Client: Which surface does this minibinder cover on its target, an AMP-binding enzyme C-terminal domain-containing protein from Actinomycetota?

Consultant: A patch of strands, loops and a little helix, mixing charged and hydrophobic side chains with exposed backbone. All structures and binding effects here are computed and would need confirming by experiment.

Client: The target sequence is MTITGRLTAVIIRGGENISIAEVEGVLERHPAVRHAVVIGYPDDRLGERVAAVVVAPSDFDLTACRQWFADQAVARFKTPEHVVRVDAIPTLAAGKPDRAALARLLSDSLG

The starting binder is EIDIKELLDIAYELLSEFAIYYRENKGDDKYKLYNFLKERFKRFVYYYLYRKYGIPPEYVDIKKYDKYFEKLFKKILKL

The two are predicted to dock like this:
């Protein structure tokens, strides 16, 4: 299983390309979300599903995320199916997201 | 051997999501919904066959799946 393989342009969910940048933009328009990193994770049925790691208050969760995407009239198939709330996005030198740390955060949260 | 039951179960879930999206954002024209969903169904079939069985799109006779789409569309119209 390779969680780190899809932190780039698109997530492919059931054959549909989902723009990572589009989903991140929708999340960052939420008043409580300071930063978002969108990641695809492996799924036996759909190939990949959408997860988000967000810098937001501790009460920002999947329910809040789903409601926000609905409020923004964004298609359900593009909406994150898993949300990990953090105080700060783990970063490497020069401020790049630490993809290994993000993969671990997501993997731990998924179970 | 292709697991048609799994293919159709997943397709039904995906097409149901797309139908909800379409009705909420594009209107309720049944003919337009049919064409929209048929395109999504074809994309899924190609993706599923490649991912699960390694079958490249050029080897897929997509017309053989039309009967399955018609069945799924009838179920979706009841939603």
């Amino acid at each position: 299983m390779t969680i780190t393989g899809r932190l780039t342009a698109v997530i492919i969910r059931g054959g549909e390309n989902i723009s990572i940048a589009e989903v991140e933009g929708v999340l960052e328009r939420h008043p409580a979300v300071r930063h978002a990193v969108v990641i695809g994770y492996p799924d036996d049925r759909l190939g990949e599903r959408v997860a988000a790691v967000v810098v937001a208050p501790s009460d920002f969760d999947l329910t809040a995320c789903r409601q926000w995407f609905a409020d923004q009239a964004v298609a359900r198939f593009k909406t994150p199916e898993h949300v990990v709330r953090v105080d700060a996005i783990p970063t490497l030198a020069a401020g790049k997201p630490d993809r290994a740390a993000l993969a671990r955060l997501l993997s731990d949260s998924l179970g | 051997e292709i697991d048609i039951k799994e293919l159709l179960d997943i397709a039904y879930e995906l097409l149901s999501e797309f139908a909800i999206y379409y009705r909420e954002n594009k209107g309720d024209d049944k003919y337009k919904l049919y064409n929209f969903l048929k395109e999504r169904f074809k994309r899924f079939v190609y993706y599923y066959l490649y991912r699960k069985y390694g079958i490249p799109p050029e080897y897929v006779d997509i017309k053989k799946y039309d009967k399955y789409f018609e069945k799924l569309f009838k179920k979706i119209l009841k939603l």

The first variant is I10->L/Y47->M/R51->K. What do those binder residues touch?

Consultant: On the target, I10 rests against R45. Y47 covers I12, G14 and G15 and hydrogen-bonds to the L46 backbone, while R51 lies against G47 and bonds to the D44 and R45 backbone. Predicted affinity decreases sharply, and no reliable binding arrangement emerges. Losing the tyrosine ring and arginine's branched hydrogen-bonding tip may matter, but the replacements cannot be separated.

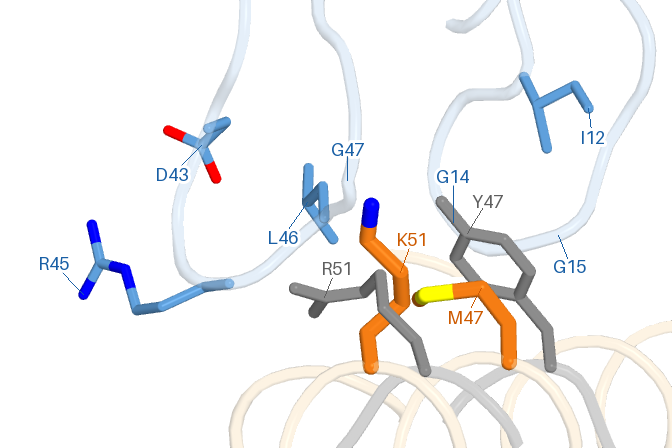
Y47->M and R51->K, with old side chains gray, new ones orange and target residues, including I12, G14, R45 and L46, blue. In every panel, a dashed line is a polar contact in that particular model; the text follows the consensus of the predictions, so the two can differ.

Client: What about L77->K?

Consultant: Binder L77, in the third helix, has no lasting target contact. The replacement is predicted to be tolerated, probably because lysine also stays clear of the interface. It is not kept.

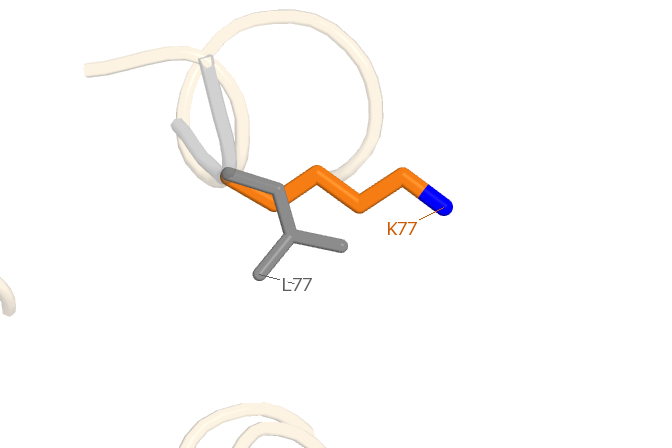
L77->K, with no target residue near enough to draw.

Client: And R51->Y?

Consultant: This removes the arginine holding the target's D44 and R45 backbone, and it scores below the parent sequence. Tyrosine still meets G47 and bonds to the D43 backbone instead, while binder Y47 gains contacts with target I12 and G47. These apparently cannot replace arginine's grip on the loop.

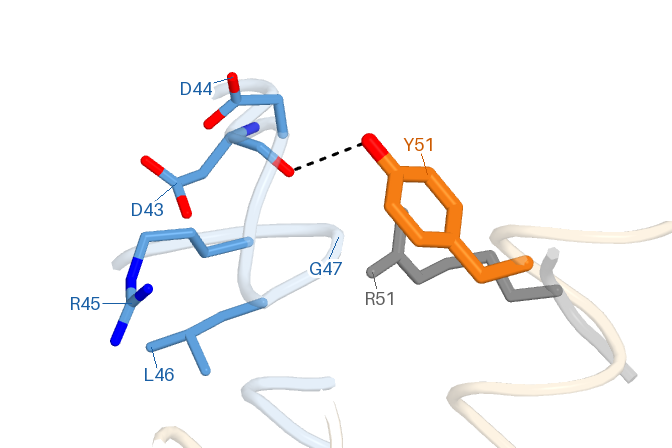
R51->Y beside target D43, D44, R45 and G47.

Client: How does Y21->D fare?

Consultant: Binder Y21, in the first helix, leans on target A75. The replacement is predicted to be advantageous and enters the parent sequence. Aspartate keeps that contact and engages target R76 through packing, a backbone hydrogen bond and a salt bridge; binder E24 now pairs with R76 too. A short acid seems to suit this positive site better than a bulky ring.

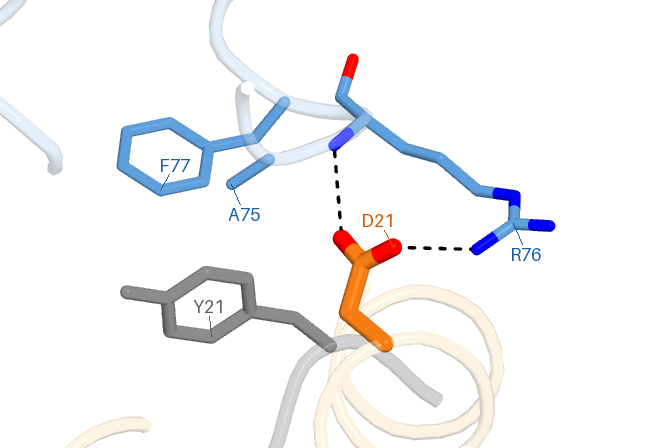
Y21->D beside target A75, R76 and F77.

Client: What happens with R51->Q?

Consultant: Binder R51 still holds the target's D44, R45 and G47. Glutamine is disfavored by the calculation and makes no persistent contact. Although it can donate hydrogen bonds, it probably lacks the reach and charge this loop calls for.

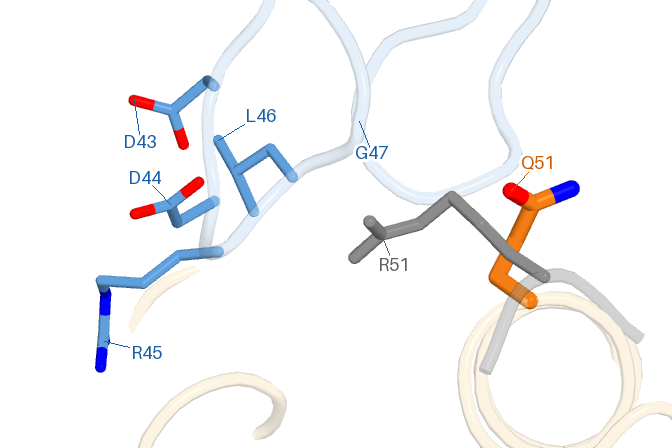
R51->Q beside target D44, R45 and G47.

Client: And L14->K/R51->Y/K52->Y?

Consultant: Binder L14 packs against target L46, while R51 and K52 both bond to the target's D44 backbone. The combination is predicted to be severely damaging, with no dependable placement of the binder. R51->Y is already unfavorable alone; putting charge into a hydrophobic contact and removing the lysine may compound it.

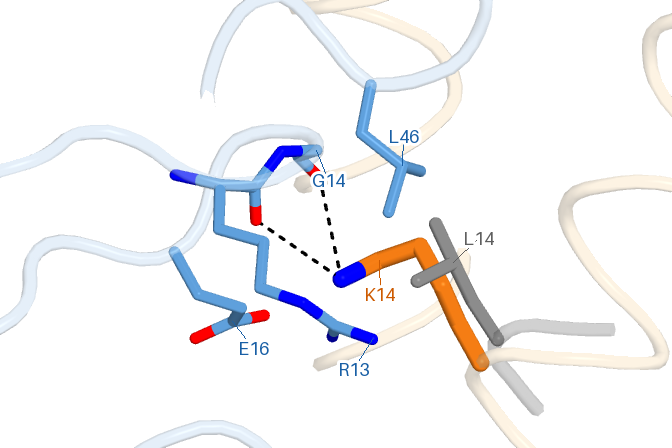
L14->K near target G14 and L46.

Client: What about E13->L/F18->G/F44->R?

Consultant: E13 forms a salt bridge with target R45, F18 touches target E16 and F77, and F44 covers target G14. This variant scores far below the parent sequence, and how it would dock is uncertain. It gives up a charge pair and both rings, and glycine may destabilize the helix, so no single cause stands out.

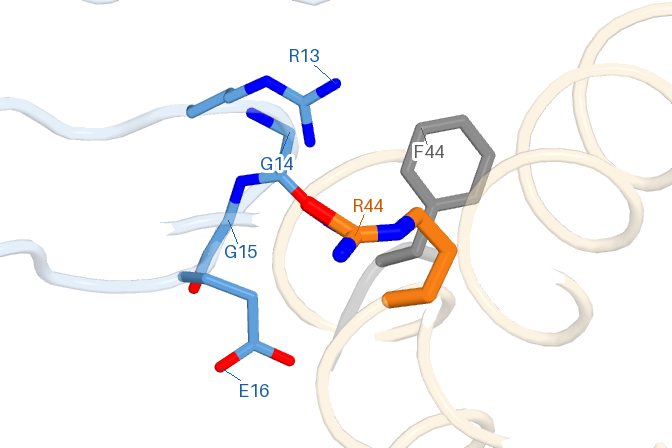
F44->R near target R13, G14, G15 and E16.

Client: How about F18->R/Y47->T/K52->H?

Consultant: F18 lies against target E16 and F77, Y47 spans I12, G14, G15 and the L46 backbone, and K52 bonds to the D44 backbone. Predicted affinity decreases. The new arginine pairs with E16 and retains F77, but threonine reaches only G15 and histidine merely grazes D44 and R45. Binder R43 gains a backbone bond to G15, while R51 loses its bond to R45. The reduced coverage probably outweighs the gains.

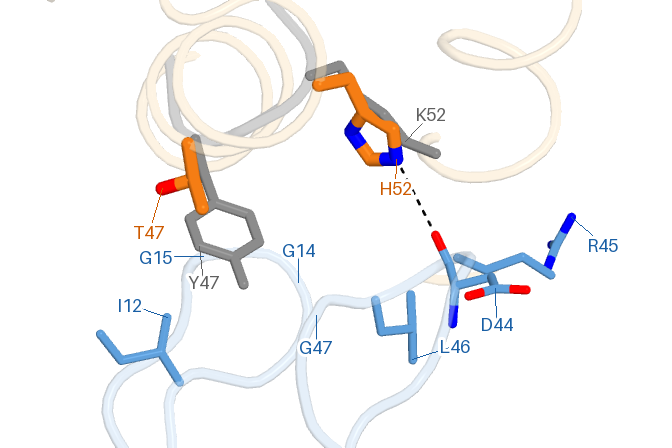
Y47->T and K52->H near target I12, G15, D44 and R45.

Client: And D21->T/E24->M/R40->K?

Consultant: Binder D21 and E24 pair with target R76, and binder R40 with target E16. The change is expected to hurt. Lysine preserves the E16 salt bridge, and threonine keeps A75 and the R76 backbone bond, but methionine makes no stable contact. Leaving R76 without its acidic partners is the likely cost.

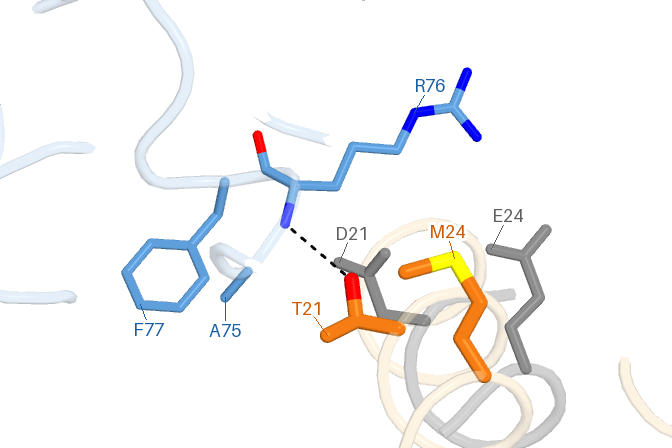
D21->T and E24->M beside target A75 and R76.

Client: What does I20->L do?

Consultant: Binder I20 rests against target R76. Predicted affinity is essentially unchanged, and the parent sequence stays. Leucine makes the same contact, as suits a side chain of similar size and chemistry.

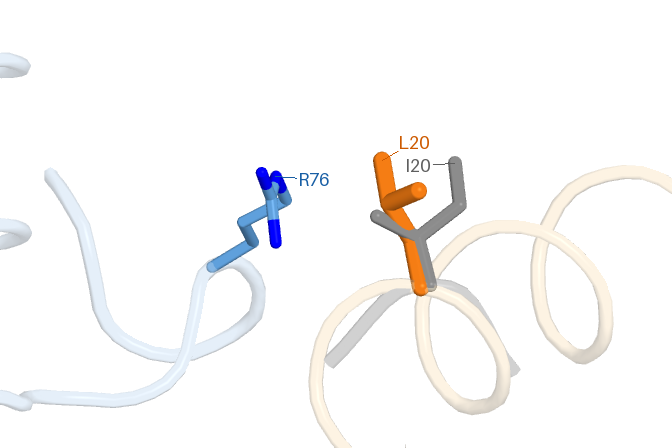
I20->L beside target R76.

Client: And E13->S/E17->N/E24->R?

Consultant: These binder glutamates pair with target R45, R13 and R76, respectively, and E17 also touches R76 and F77. The variant is strongly disfavored by the calculation. Serine loses contact, asparagine keeps only packing with R76, and the new arginine puts positive charge near R76. Lost attraction plus added repulsion plausibly explains the result.

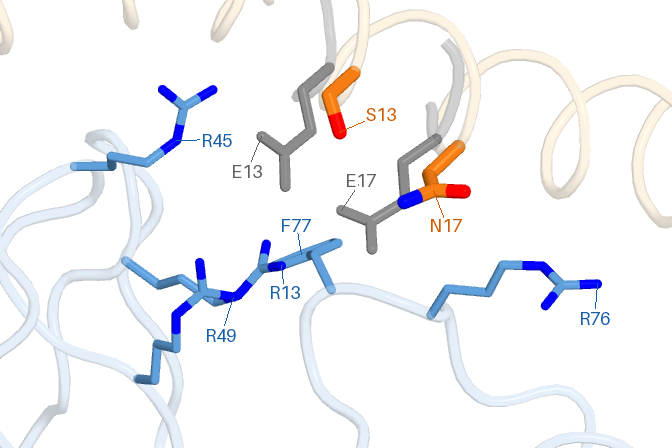
E17->N and E13->S near target R13, R45 and R76.

Client: What about F18->H/I20->L/F36->Y?

Consultant: F18 contacts target E16 and F77, I20 contacts target R76, and F36 has no regular partner on the target. Predicted affinity increases, and all three replacements join the parent sequence. Histidine preserves the ring's packing while adding a hydrogen bond to E16. Leucine still meets R76, and tyrosine stays off the interface. Since I20->L alone is neutral, histidine is a plausible contributor, though no variant isolates it.

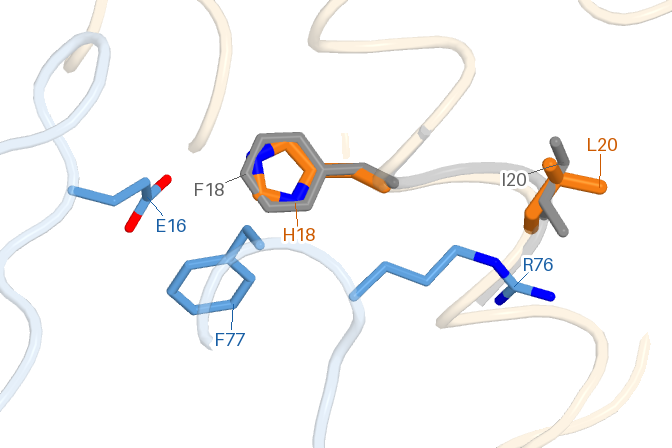
F18->H and I20->L beside target E16, R76 and F77.

Client: And K71->E?

Consultant: Binder K71, in the third helix, does not consistently touch the target. The variant scores level with the parent sequence and is not adopted. Glutamate makes no lasting contact either, which probably explains why reversing the charge matters so little.

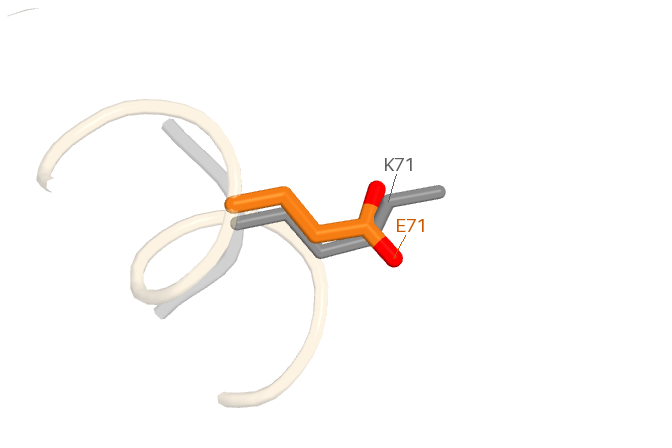
K71->E, with no target residue within drawing range.

Client: How does L20->M/E24->Y/K52->Y fare?

Consultant: L20 packs against target R76 and E24 pairs with it, while K52 now has both a salt bridge and a backbone bond to target D44. The change is expected to hurt greatly. Methionine retains R76, but Y24 loses contact and Y52 keeps only the backbone bond. Binder E17 also loses its packing with R76, F44 its contact with G14, and R51 its bond to D44. Removing charge pairs at both ends may loosen the whole interface.

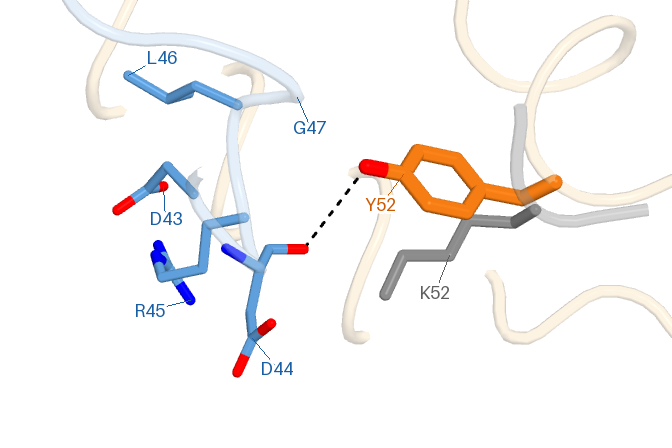
K52->Y beside target D43, D44 and R45.

Client: And L20->F/F44->V/R51->E?

Consultant: L20 touches target R76, F44 covers G14, and R51 holds the D44 and R45 backbone. This is predicted to be highly damaging. Phenylalanine keeps R76, but valine scarcely reaches G14, and glutamate, which cannot donate arginine's hydrogen bonds, disengages. Binder E13 gains a salt bridge to target R49 and Y47 shifts from I12 toward L46 and G47, while D21 and E24 lose their R76 salt bridges. The binder seems to settle into a poorer fit.

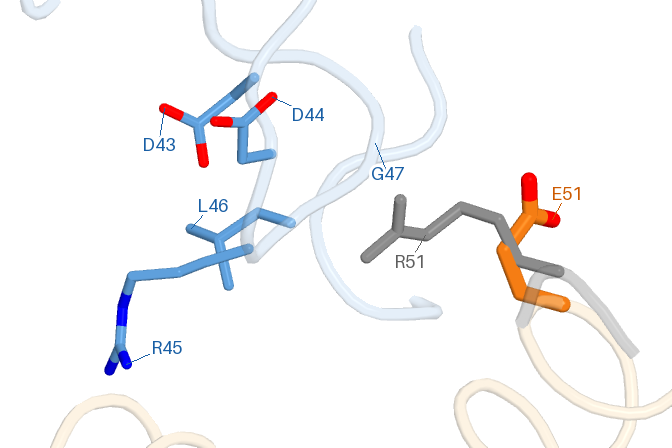
R51->E beside target D43, D44, R45 and G47.

Client: What about L20->I/D21->Y/Y50->K?

Consultant: L20 and D21 engage target R76, D21 also touches A75, and Y50 has no sustained target contact. The variant scores below the parent sequence. Isoleucine only brushes R76, tyrosine keeps just A75, and lysine finds no partner. Binder E24 loses R76 and E17 loses F77. Undoing the favorable Y21->D is probably the main cost.

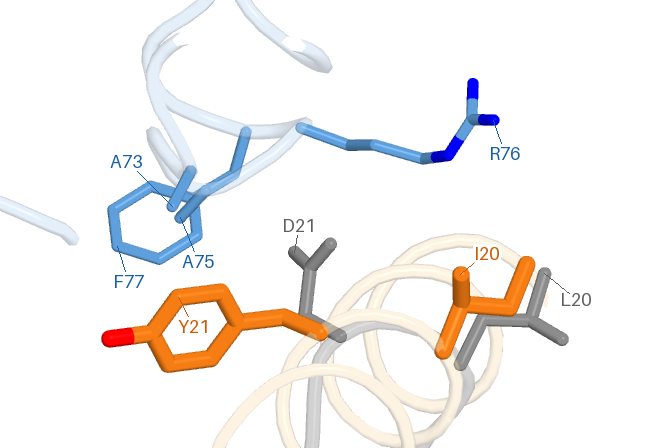
D21->Y and L20->I near target A75, R76 and F77.

Client: Which design is best overall?

Consultant: The one carrying F18->H/I20->L/Y21->D/F36->Y, which scores far above the start and has a confidently predicted interface. Its sequence is EIDIKELLDIAYELLSEHALDYRENKGDDKYKLYNYLKERFKRFVYYYLYRKYGIPPEYVDIKKYDKYFEKLFKKILKL

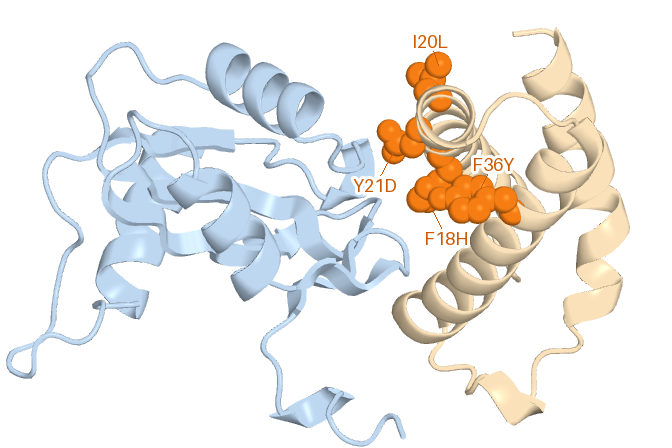
The final complex, with the target pale blue, the binder pale orange and side chains differing from the start as orange spheres.

Client: So what does this target want from a binder?

Consultant: The predictions favor an acidic first helix facing the target's arginines: binder E13 at R45, E17 at R13, and D21 and E24 at R76. Leucine or isoleucine suits binder position 20, and H18 offers a ring that packs against target F77 while bonding to E16. Binder I10 and L14 add hydrophobic contact with target R45 and L46.

On the second helix, they favor basic R40 and R43 opposite target E16, aromatic F44 and Y47 over the exposed glycines, and R51 and K52 along the target's D44 loop. Single replacements support D21 and R51 most directly; most other preferences rest on contacts and combined changes. The predictions argue against removing the charge pairs, placing positive charge beside target R76, shrinking the second helix's contacting rings or replacing binder R51.